# Antibody design against an antibiotic biosynthesis monooxygenase

Our target was an antibiotic biosynthesis monooxygenase from Actinomycetes.

Target sequence: MARFVEGLYFDFDGDALSVVCHRRAGAADAVRELLARHAAASCAEPGCLQFDAHQGIGNPDEFALVERYESQAAFAEHRRTRHFRRNVETELVVLLTAHSWTVFGPAL

Starting Fv, with heavy (H:) and light (L:) chains each numbered sequentially: VH: QVQLVQSGAEVKKPGASVKVSCKASGYTALMYSDVWVRQAPGQGLEWMGDLKSFPPETFYSENFKGRVTMTRDTSTSTVYMELSSLRSEDTAVYYCARLELGRKQKIHWGQGTLVTVSS VL: DIQMTQSPSSLSASVGDRVTITCQASQDVYDELSWYQQKPGKAPKLLIYYAGNLADGVPSRFSGSGSGQDYTLTISSLQPEDFATYYCLQSDEFPPTFGQGTKLEIK

This is the structural model for those sequences.
């Protein structure tokens, strides 16, 4: 099973983004394909400023997401989308052994 | 197997508040969503809101116009729904449910709590 | 909000009959459609999710079909325990919304 790290930022001032990574282990190929599809769908959302998924170089079972939204309301909308339900709540959750998330302010 | 046990029936006057509890016991999936649904006498089902667990966030029906608050106490495995400024039309059976996330839909229901609002 | 309209509102049938209940959404719900059974005084019970998937423990006489705006619940051979009220639920667009229900009664 792949481990997964998610970092979230709300860009209320129109500034800057930071990345949170934690090491994960598990089934990397299934997670990689799923995250590529999810990132593409998320980037199409009006309120999504950035959605990048990265696979670990030294540990290919580890993944990091960098997400930016224009507001907390935009993030709430992201969580109510069809692609969030299908990619995250239906598919991704059964591939994870652990996950974490952290909200950051703008870039220093 | 998860079991959800709700608090007992309540009788309230218009303008009061009610807080219904829903205690989970037994094994549950790592990720889940807790849902509240109500049913007025002789009527259909009405979605009230849900609490997502990853990341934590609540989503409410606009029909309650900010009168509803849903919370989770992880130390007691209990979810709460509080409805304020009660009206007679809020008389209903209130159900909690737990939706286990994953490819299969698994949902566990509480037994329901009758809330009666009368003068 | 997406309006869900069930047909018929009530239905009388005999044990052994084939029963069909339909649910029409005011817009495409992309198979984010579930069916519930509810008996008097009881919580709803999930029958079908994602338009056509049978929930665990539900008898194979229940089936779901449809796409887009039009969805169908079928009971292939009605049993005495199937007399209940049936609801569809769309979960595609916030807020999730139920159909008004279809009451299935003994003829």
């Amino acid at each position: 099973m792949a481990r997964f790290v998610e970092g979230l930022y709300f860009d209320f001032d129109g500034d800057a983004l930071s990345v949170v990574c934690h090491r994960r282990a598990g089934a990397a190929d299934a997670v990689r394909e799923l995250l590529a599809r999810h990132a593409a769908a998320s980037c199409a959302e009006p309120g999504c400023l950035q959605f990048d998924a990265h696979q670990g170089i030294g540990n290919p079972d580890e993944f990091a997401l960098v997400e930016r939204y224009e507001s907390q309301a935009a993030f709430a909308e992201h969580r109510r989308t069809r692609h969030f339900r299908r990619n995250v709540e239906t598919e991704l959750v059964v591939l994870l052994t652990a996950h974490s998330w952290t909200v950051f302010g703008p870039a220093l | 197997q998860v079991q959800l046990v709700q608090s007992g029936a309540e009788v309230k006057k218009p303008g009061a508040s009610v807080k219904v509890s829903c205690k989970a016991s037994g094994y549950t999936a790592l990720m889940y969503s807790d849902v509240w649904v109500r049913q007025a006498p002789g009527q259909g089902l009405e979605w009230m809101g849900d609490l997502k667990s990853f990341p934590p966030e609540t989503f409410y029906s606009e029909n309650f116009k900010g009168r509803v608050t849903m919370t989770r106490d992880t130390s007691t495995s209990t979810v709460y729904m509080e409805l304020s400024s009660l009206r007679s039309e809020d008389t209903a059976v209130y159900y909690c449910a737990r939706l286990e996330l994953g490819r299969k839909q698994k949902i566990h229901w509480g037994q329901g709590t009758l809330v009666t609002v009368s003068s | 909000d997406i309006q869900m309209t069930q047909s018929p509102s009530s239905l009388s049938a005999s044990v052994g009959d084939r029963v069909t209940i339909t649910c029409q959404a005011s817009q495409d719900v992309y198979d984010e459609l579930s069916w519930y059974q509810q008996k008097p005084g009881k919580a709803p019970k999930l029958l079908i999710y994602y338009a056509g998937n049978l929930a665990d423990g539900v008898p194979s006489r229940f089936s779901g079909s449809g796409s887009g705006q039009d969805y169908t619940l079928t009971i292939s051979s009605l049993q005495p325990e199937d007399f209940a009220t049936y609801y569809c639920l769309q979960s595609d667009e916030f807020p999730p919304t139920f159909g008004q229900g279809t009451k299935l009664e003994i003829k």

Every structure and binding effect here came from prediction, and none was measured.

## Round 1: H:P55S + L:Y30T + L:D92V

For H:P55S + L:Y30T + L:D92V, predicted affinity fell far below that of the template, our best design so far. In CDR-H2, H:Pro55 had rested against the target's Phe75, Arg79 and Trp101 (residues without a prefix are always the target's). L:Tyr30 had touched Arg82 and Arg86, while L:Asp92 had formed salt bridges with Arg82 and Arg85. The variant could not be placed reliably, and we could not single out a culprit.

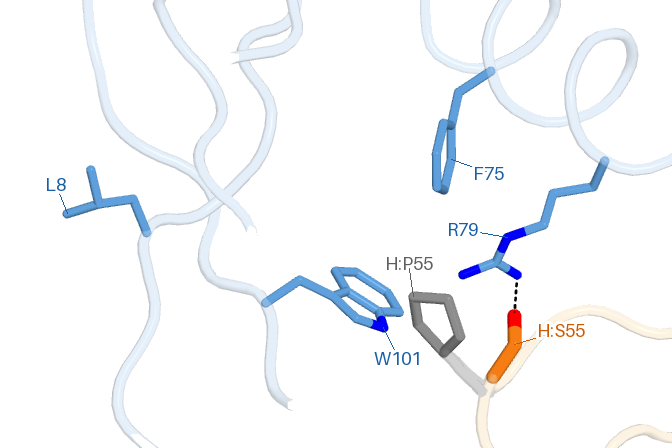
H:P55S near Leu8, Phe75, Arg79 and Trp101, with the old side chain gray, the new one orange and target residues blue. These views use one predicted model apiece and draw its polar contacts as dashes; some don't hold up in repeat predictions, and the text doesn't count them.

## Round 2: H:M31L + H:E57D + L:Y50F

On this prediction, H:M31L + H:E57D + L:Y50F would leave binding about the same. In CDR-H1, leucine took over methionine's packing against Val93 and His99. The shorter H:Asp57 only grazed Arg79, giving up a salt bridge, and L:Phe50, lacking the hydroxyl, lost its hold on Arg86. Those polar contacts seemed dispensable, but with no gain we kept the template.

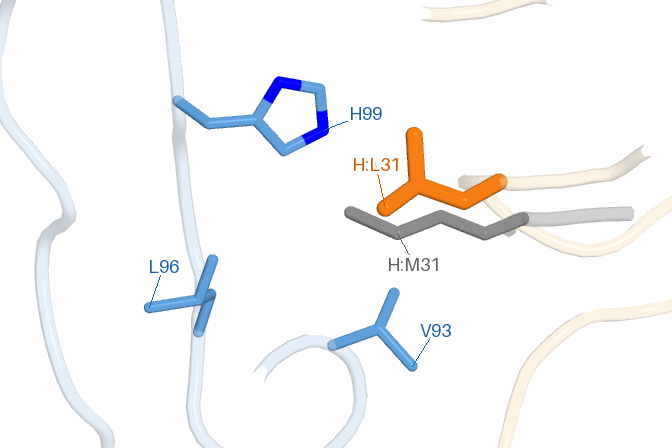
H:M31L beside the target's Val93, Leu96 and His99.

## Round 3: L:E32L

Predicted engagement of the target by the L:E32L variant waned sharply. In CDR-L1, L:Glu32 had formed salt bridges with Arg85 and Arg86, on a helical stretch rich in positive charge. Leucine offered them no countercharge, and no dependable pose emerged. Since this mutation came alone, we could infer that the glutamate was an anchor.

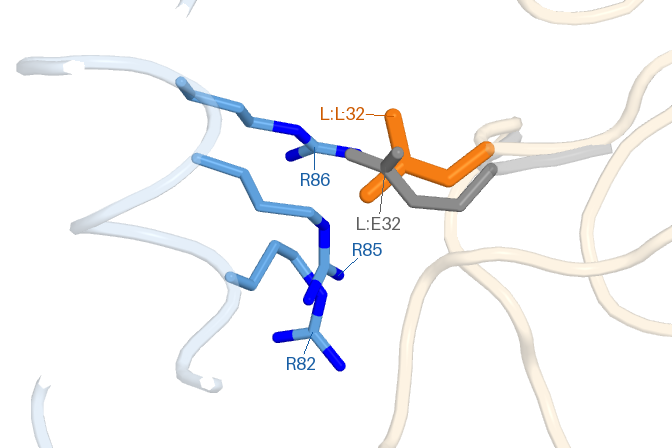
L:E32L overlaid on the template's pose, with the target's Arg82, Arg85 and Arg86.

## Round 4: H:G102N

In silico, the H:G102N variant's affinity declined steeply relative to the template. H:Gly102, in CDR-H3, had hydrogen-bonded to Glu89, backbone to backbone, and with asparagine the binding mode became uncertain. Such a close approach may have left no room for a side chain, or required a conformation that only glycine adopts easily.

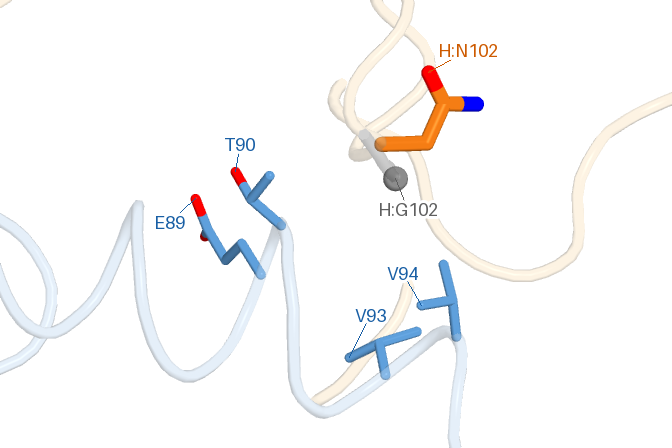
H:G102N near the target's Glu89, Thr90, Val93 and Val94.

## Round 5: H:M31R + H:F54P + H:P55V

The H:M31R + H:F54P + H:P55V variant's affinity was estimated to be far lower than the template's. H:Met31 had lain against Val93 and His99, H:Phe54 against His99 and Trp101, and H:Pro55 against Phe75, Arg79 and Trp101. No trustworthy pose remained. Adding charge to this largely nonpolar patch could have hurt, as could shifting the proline in a loop whose backbone bonded to Arg79.

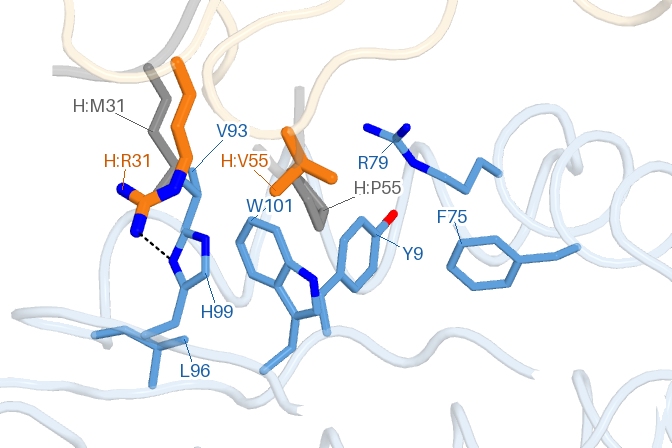
H:P55V and H:M31R with the target's Tyr9, Phe75, Arg79, Val93, Leu96, His99 and Trp101.

## Round 6: H:P56V + L:E32D + L:F94E

Carrying H:P56V + L:E32D + L:F94E, the antibody was predicted to be a weaker binder than the template. H:Pro56 had leaned on Trp101, and L:Phe94, in CDR-L3, on Arg80. Both rings were removed, while the acid facing Arg85 and Arg86 was shortened. With the new pose in doubt, we could not tell which change mattered.

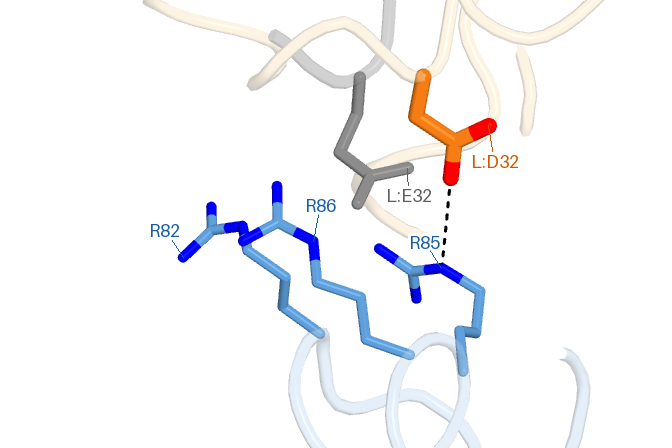
L:E32D facing the target's Arg82, Arg85 and Arg86.

## Round 7: H:L101P + H:G102L + L:E32Y

The affinity forecast for H:L101P + H:G102L + L:E32Y was a large decline from the template, and it came without a credible pose. H:Leu101 and H:Gly102 had both met Glu89, and proline would have constrained that loop. Tyrosine also removed the charge facing Arg85 and Arg86. The result echoed rounds 3 and 4 without separating the causes.

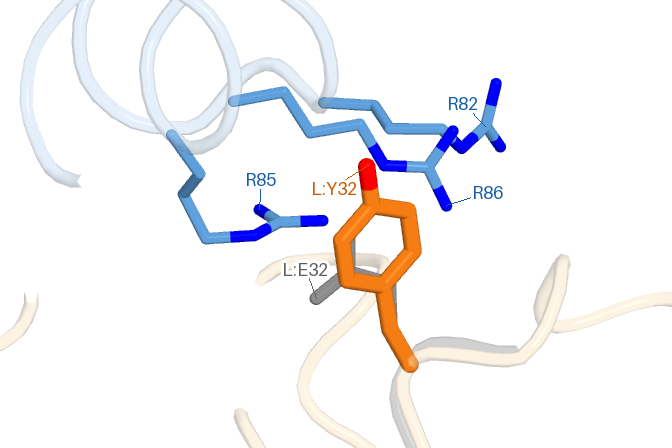
L:E32Y superimposed on the template's pose, near the target's Arg82, Arg85 and Arg86.

## Round 8: L:Y30D + L:S91D + L:F94Y

By this prediction, L:Y30D + L:S91D + L:F94Y would make binding weaker. L:Tyr30 had packed against Arg82, L:Ser91 had made a backbone hydrogen bond to Arg85, and L:Phe94 had covered Arg80. The variant's placement was unresolved. Extra acids might seem natural opposite arginines, but these may have crowded the negative charges already at L:Glu32 and L:Asp92.

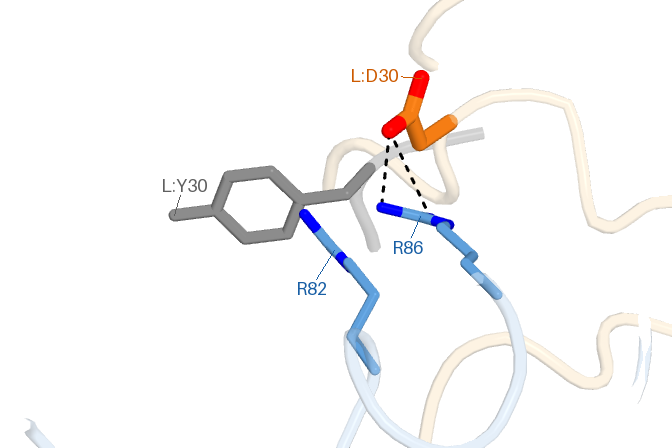
L:Y30D beside the target's Arg82 and Arg86.

## Round 9: L:Y30G + L:Y50R + L:D92L

Modelled engagement by the L:Y30G + L:Y50R + L:D92L variant waned. L:Gly30 hardly reached Arg82, where tyrosine had packed. L:Leu92 touched Arg82 but gave up aspartate's salt bridges. L:Arg50 gained contact with Thr90, yet put a positive charge near Arg86, to which tyrosine had hydrogen-bonded. Together, these changes probably matched the basic surface less well.

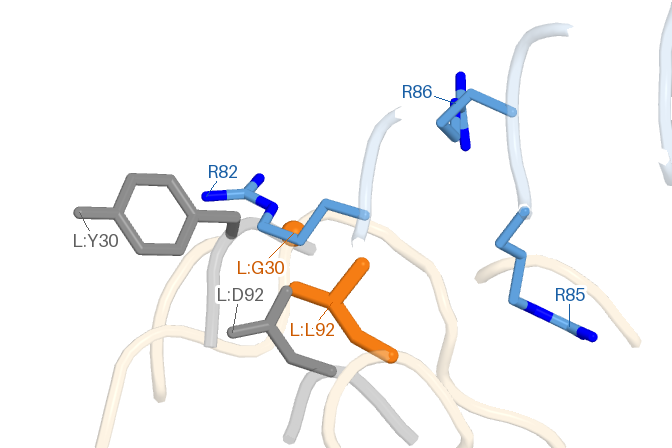
L:D92L and L:Y30G with the target's Arg82, Arg85 and Arg86.

## Round 10: H:E57L

In silico, the H:E57L variant's affinity improved over the template. In CDR-H2, glutamate had touched Ala76 and formed a salt bridge with Arg79, whereas leucine nestled against Phe75, Ala76 and Arg79. It came out ahead even though H:Lys52 stopped packing against Arg79, and H:Pro55 against Phe75 and Arg79.

Apparently this helical face valued nonpolar contact above the salt bridge, which round 2 had also lost without evident cost. This variant became the template.

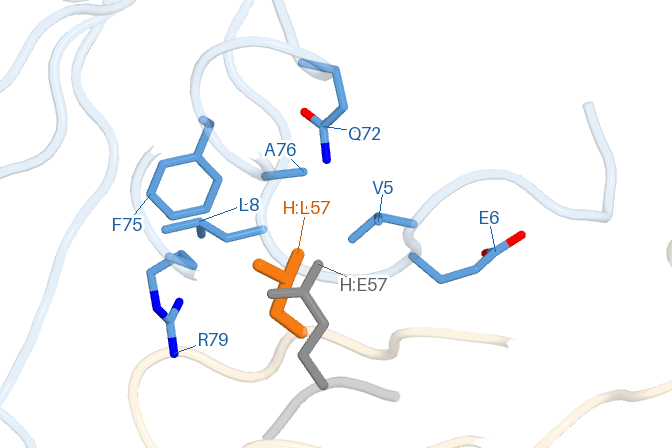
H:E57L among the target's Val5, Glu6, Leu8, Gln72, Phe75, Ala76 and Arg79.

## Round 11: H:K52S + H:L101W + L:F94Y

The H:K52S + H:L101W + L:F94Y variant's affinity was estimated to be higher than the template's. H:Ser52 traded lysine's salt bridge with Glu89 for a hydrogen bond to Arg79. Where leucine had touched only Glu89, H:Trp101 also reached Phe84 and Val93, and L:Tyr94 kept an aromatic ring on Arg80. Broader packing may have helped, though no mutation was isolated. All three went forward.

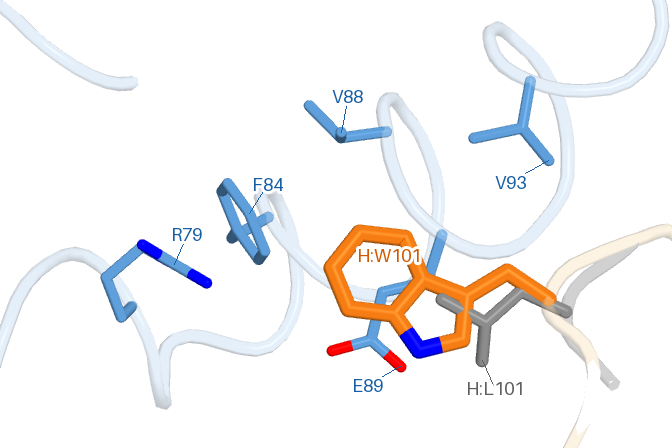
H:L101W with the target's Arg79, Phe84, Val88, Glu89 and Val93.

## Round 12: H:L30F + H:L57P + H:G102L

With H:L30F + H:L57P + H:G102L, the antibody was expected to be a much weaker binder than the template. H:Leu30, in CDR-H1, had lain along Leu96, Thr97, Ala98 and His99. The variant enlarged it, replaced the leucine on Phe75, Ala76 and Arg79, and again gave up the glycine bonded to Glu89. No convincing pose emerged, as with every earlier substitution of that glycine.

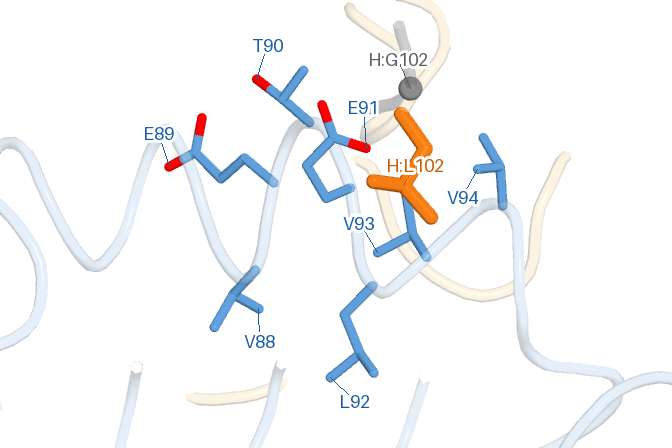
H:G102L laid onto the template's pose, beside target residues Val88 through Val94.

## Round 13: H:S53D + H:W101K + L:V29I

The computed affinity for H:S53D + H:W101K + L:V29I was an improvement over the template. H:Lys101 gave up tryptophan's contacts with Phe84 and Val93, but stayed against Glu89 and formed a salt bridge with it. H:Asp53 merely brushed His99 and Trp101, where serine had made no lasting contact, and L:Ile29, like valine, stayed off the target.

Elsewhere, H:Leu30 gained packing against Val93 and a backbone hydrogen bond to His99. Either that adjustment or the new charge pair could have contributed. The set became our template.

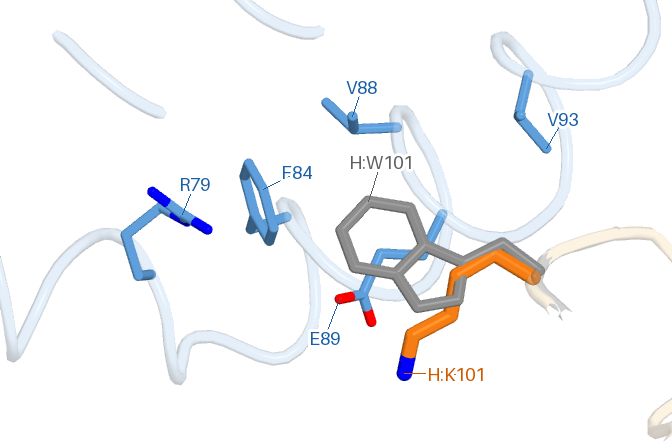
H:W101K with the target's Arg79, Phe84, Val88, Glu89 and Val93.

## Round 14: H:T58V + H:K101A + L:Y94F

On this prediction, H:T58V + H:K101A + L:Y94F would weaken binding. H:Val58 settled against Glu6 and Gly7, which threonine had only skimmed, and L:Phe94 still covered Arg80. H:Ala101 touched Glu89 and Val93 but could form no salt bridge. That loss was a plausible cause, though unproven, since alanine offered neither lysine's charge nor tryptophan's broad surface.

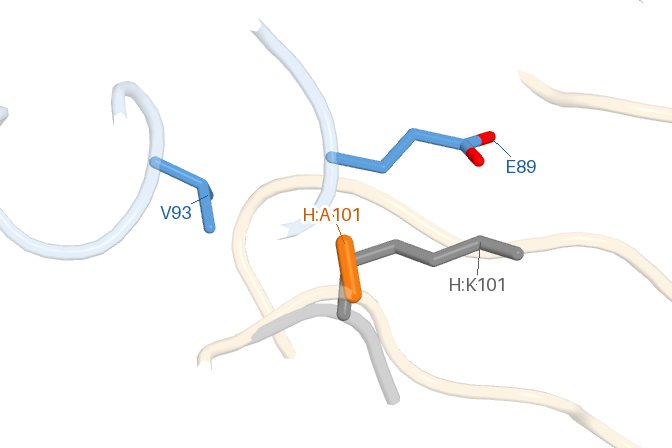
H:K101A near the target's Glu89 and Val93.

## Round 15: H:S52H + L:Y30D + L:E32D

Predicted engagement by the H:S52H + L:Y30D + L:E32D variant diminished. H:His52 lost serine's hydrogen bond to Arg79 and barely met that residue or Glu89. Yet L:Asp32 kept the salt bridges with Arg85 and Arg86, and L:Asp30 added others with Arg82 and Arg86. The contacts did not fully explain the decline, and more charge pairs were evidently no guarantee of a gain.

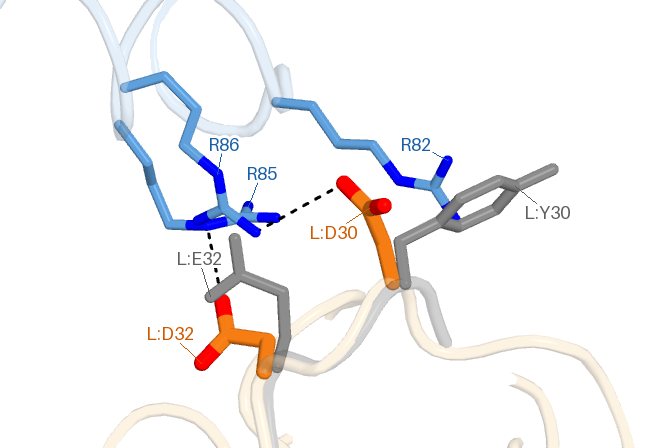
L:Y30D and L:E32D facing the target's Arg82, Arg85 and Arg86.

## What the predictions favored

The best design came from round 13. It carried H:K52S + H:S53D + H:E57L + H:L101K + L:V29I + L:F94Y, and was predicted to bind far better than the starting antibody, with a confidently modelled interface.

Final sequence: VH: QVQLVQSGAEVKKPGASVKVSCKASGYTALMYSDVWVRQAPGQGLEWMGDLSDFPPLTFYSENFKGRVTMTRDTSTSTVYMELSSLRSEDTAVYYCARLEKGRKQKIHWGQGTLVTVSS VL: DIQMTQSPSSLSASVGDRVTITCQASQDIYDELSWYQQKPGKAPKLLIYYAGNLADGVPSRFSGSGSGQDYTLTISSLQPEDFATYYCLQSDEYPPTFGQGTKLEIK

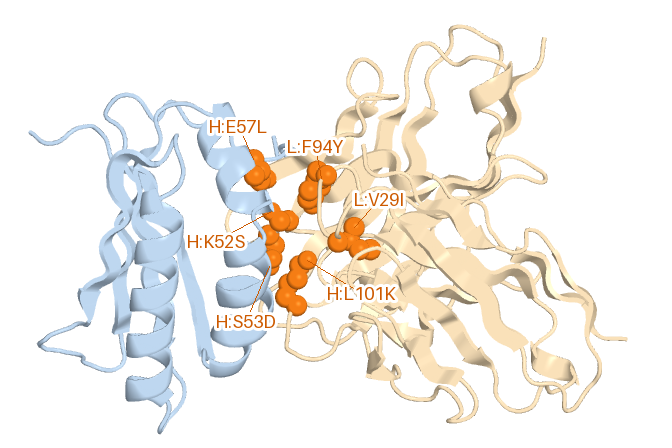
The final complex, with the target pale blue, the binder pale orange and side chains that differ from the start as orange spheres.

So what did this target want? On the heavy chain, the predictions favored nonpolar side chains: H:Leu57 against Phe75, Ala76 and Arg79, H:Phe59 against Ala76 and Arg80, and H:Leu30 along Leu96 to His99. H:Phe54 ended up against Arg79, Phe84 and Glu89, with H:Pro55 and H:Pro56 on Trp101. Of these, only H:Leu57 was tested alone.

Around Glu89, they favored glycine at H:102 for the backbone hydrogen bond and, more tentatively, lysine at H:101, with a small serine at H:52 bonding to Arg79. H:Arg103, never varied, paired with Glu91.

On the light chain, they favored acids at L:32 and L:92 opposite Arg82, Arg85 and Arg86, flanked by aromatic rings at L:30 and L:94. They argued most clearly against replacing H:Gly102 or removing the charge of L:Glu32. Less directly, they warned against disturbing the CDR-H2 prolines, placing a positive charge beside Arg86, or assuming that every arginine needed another acid.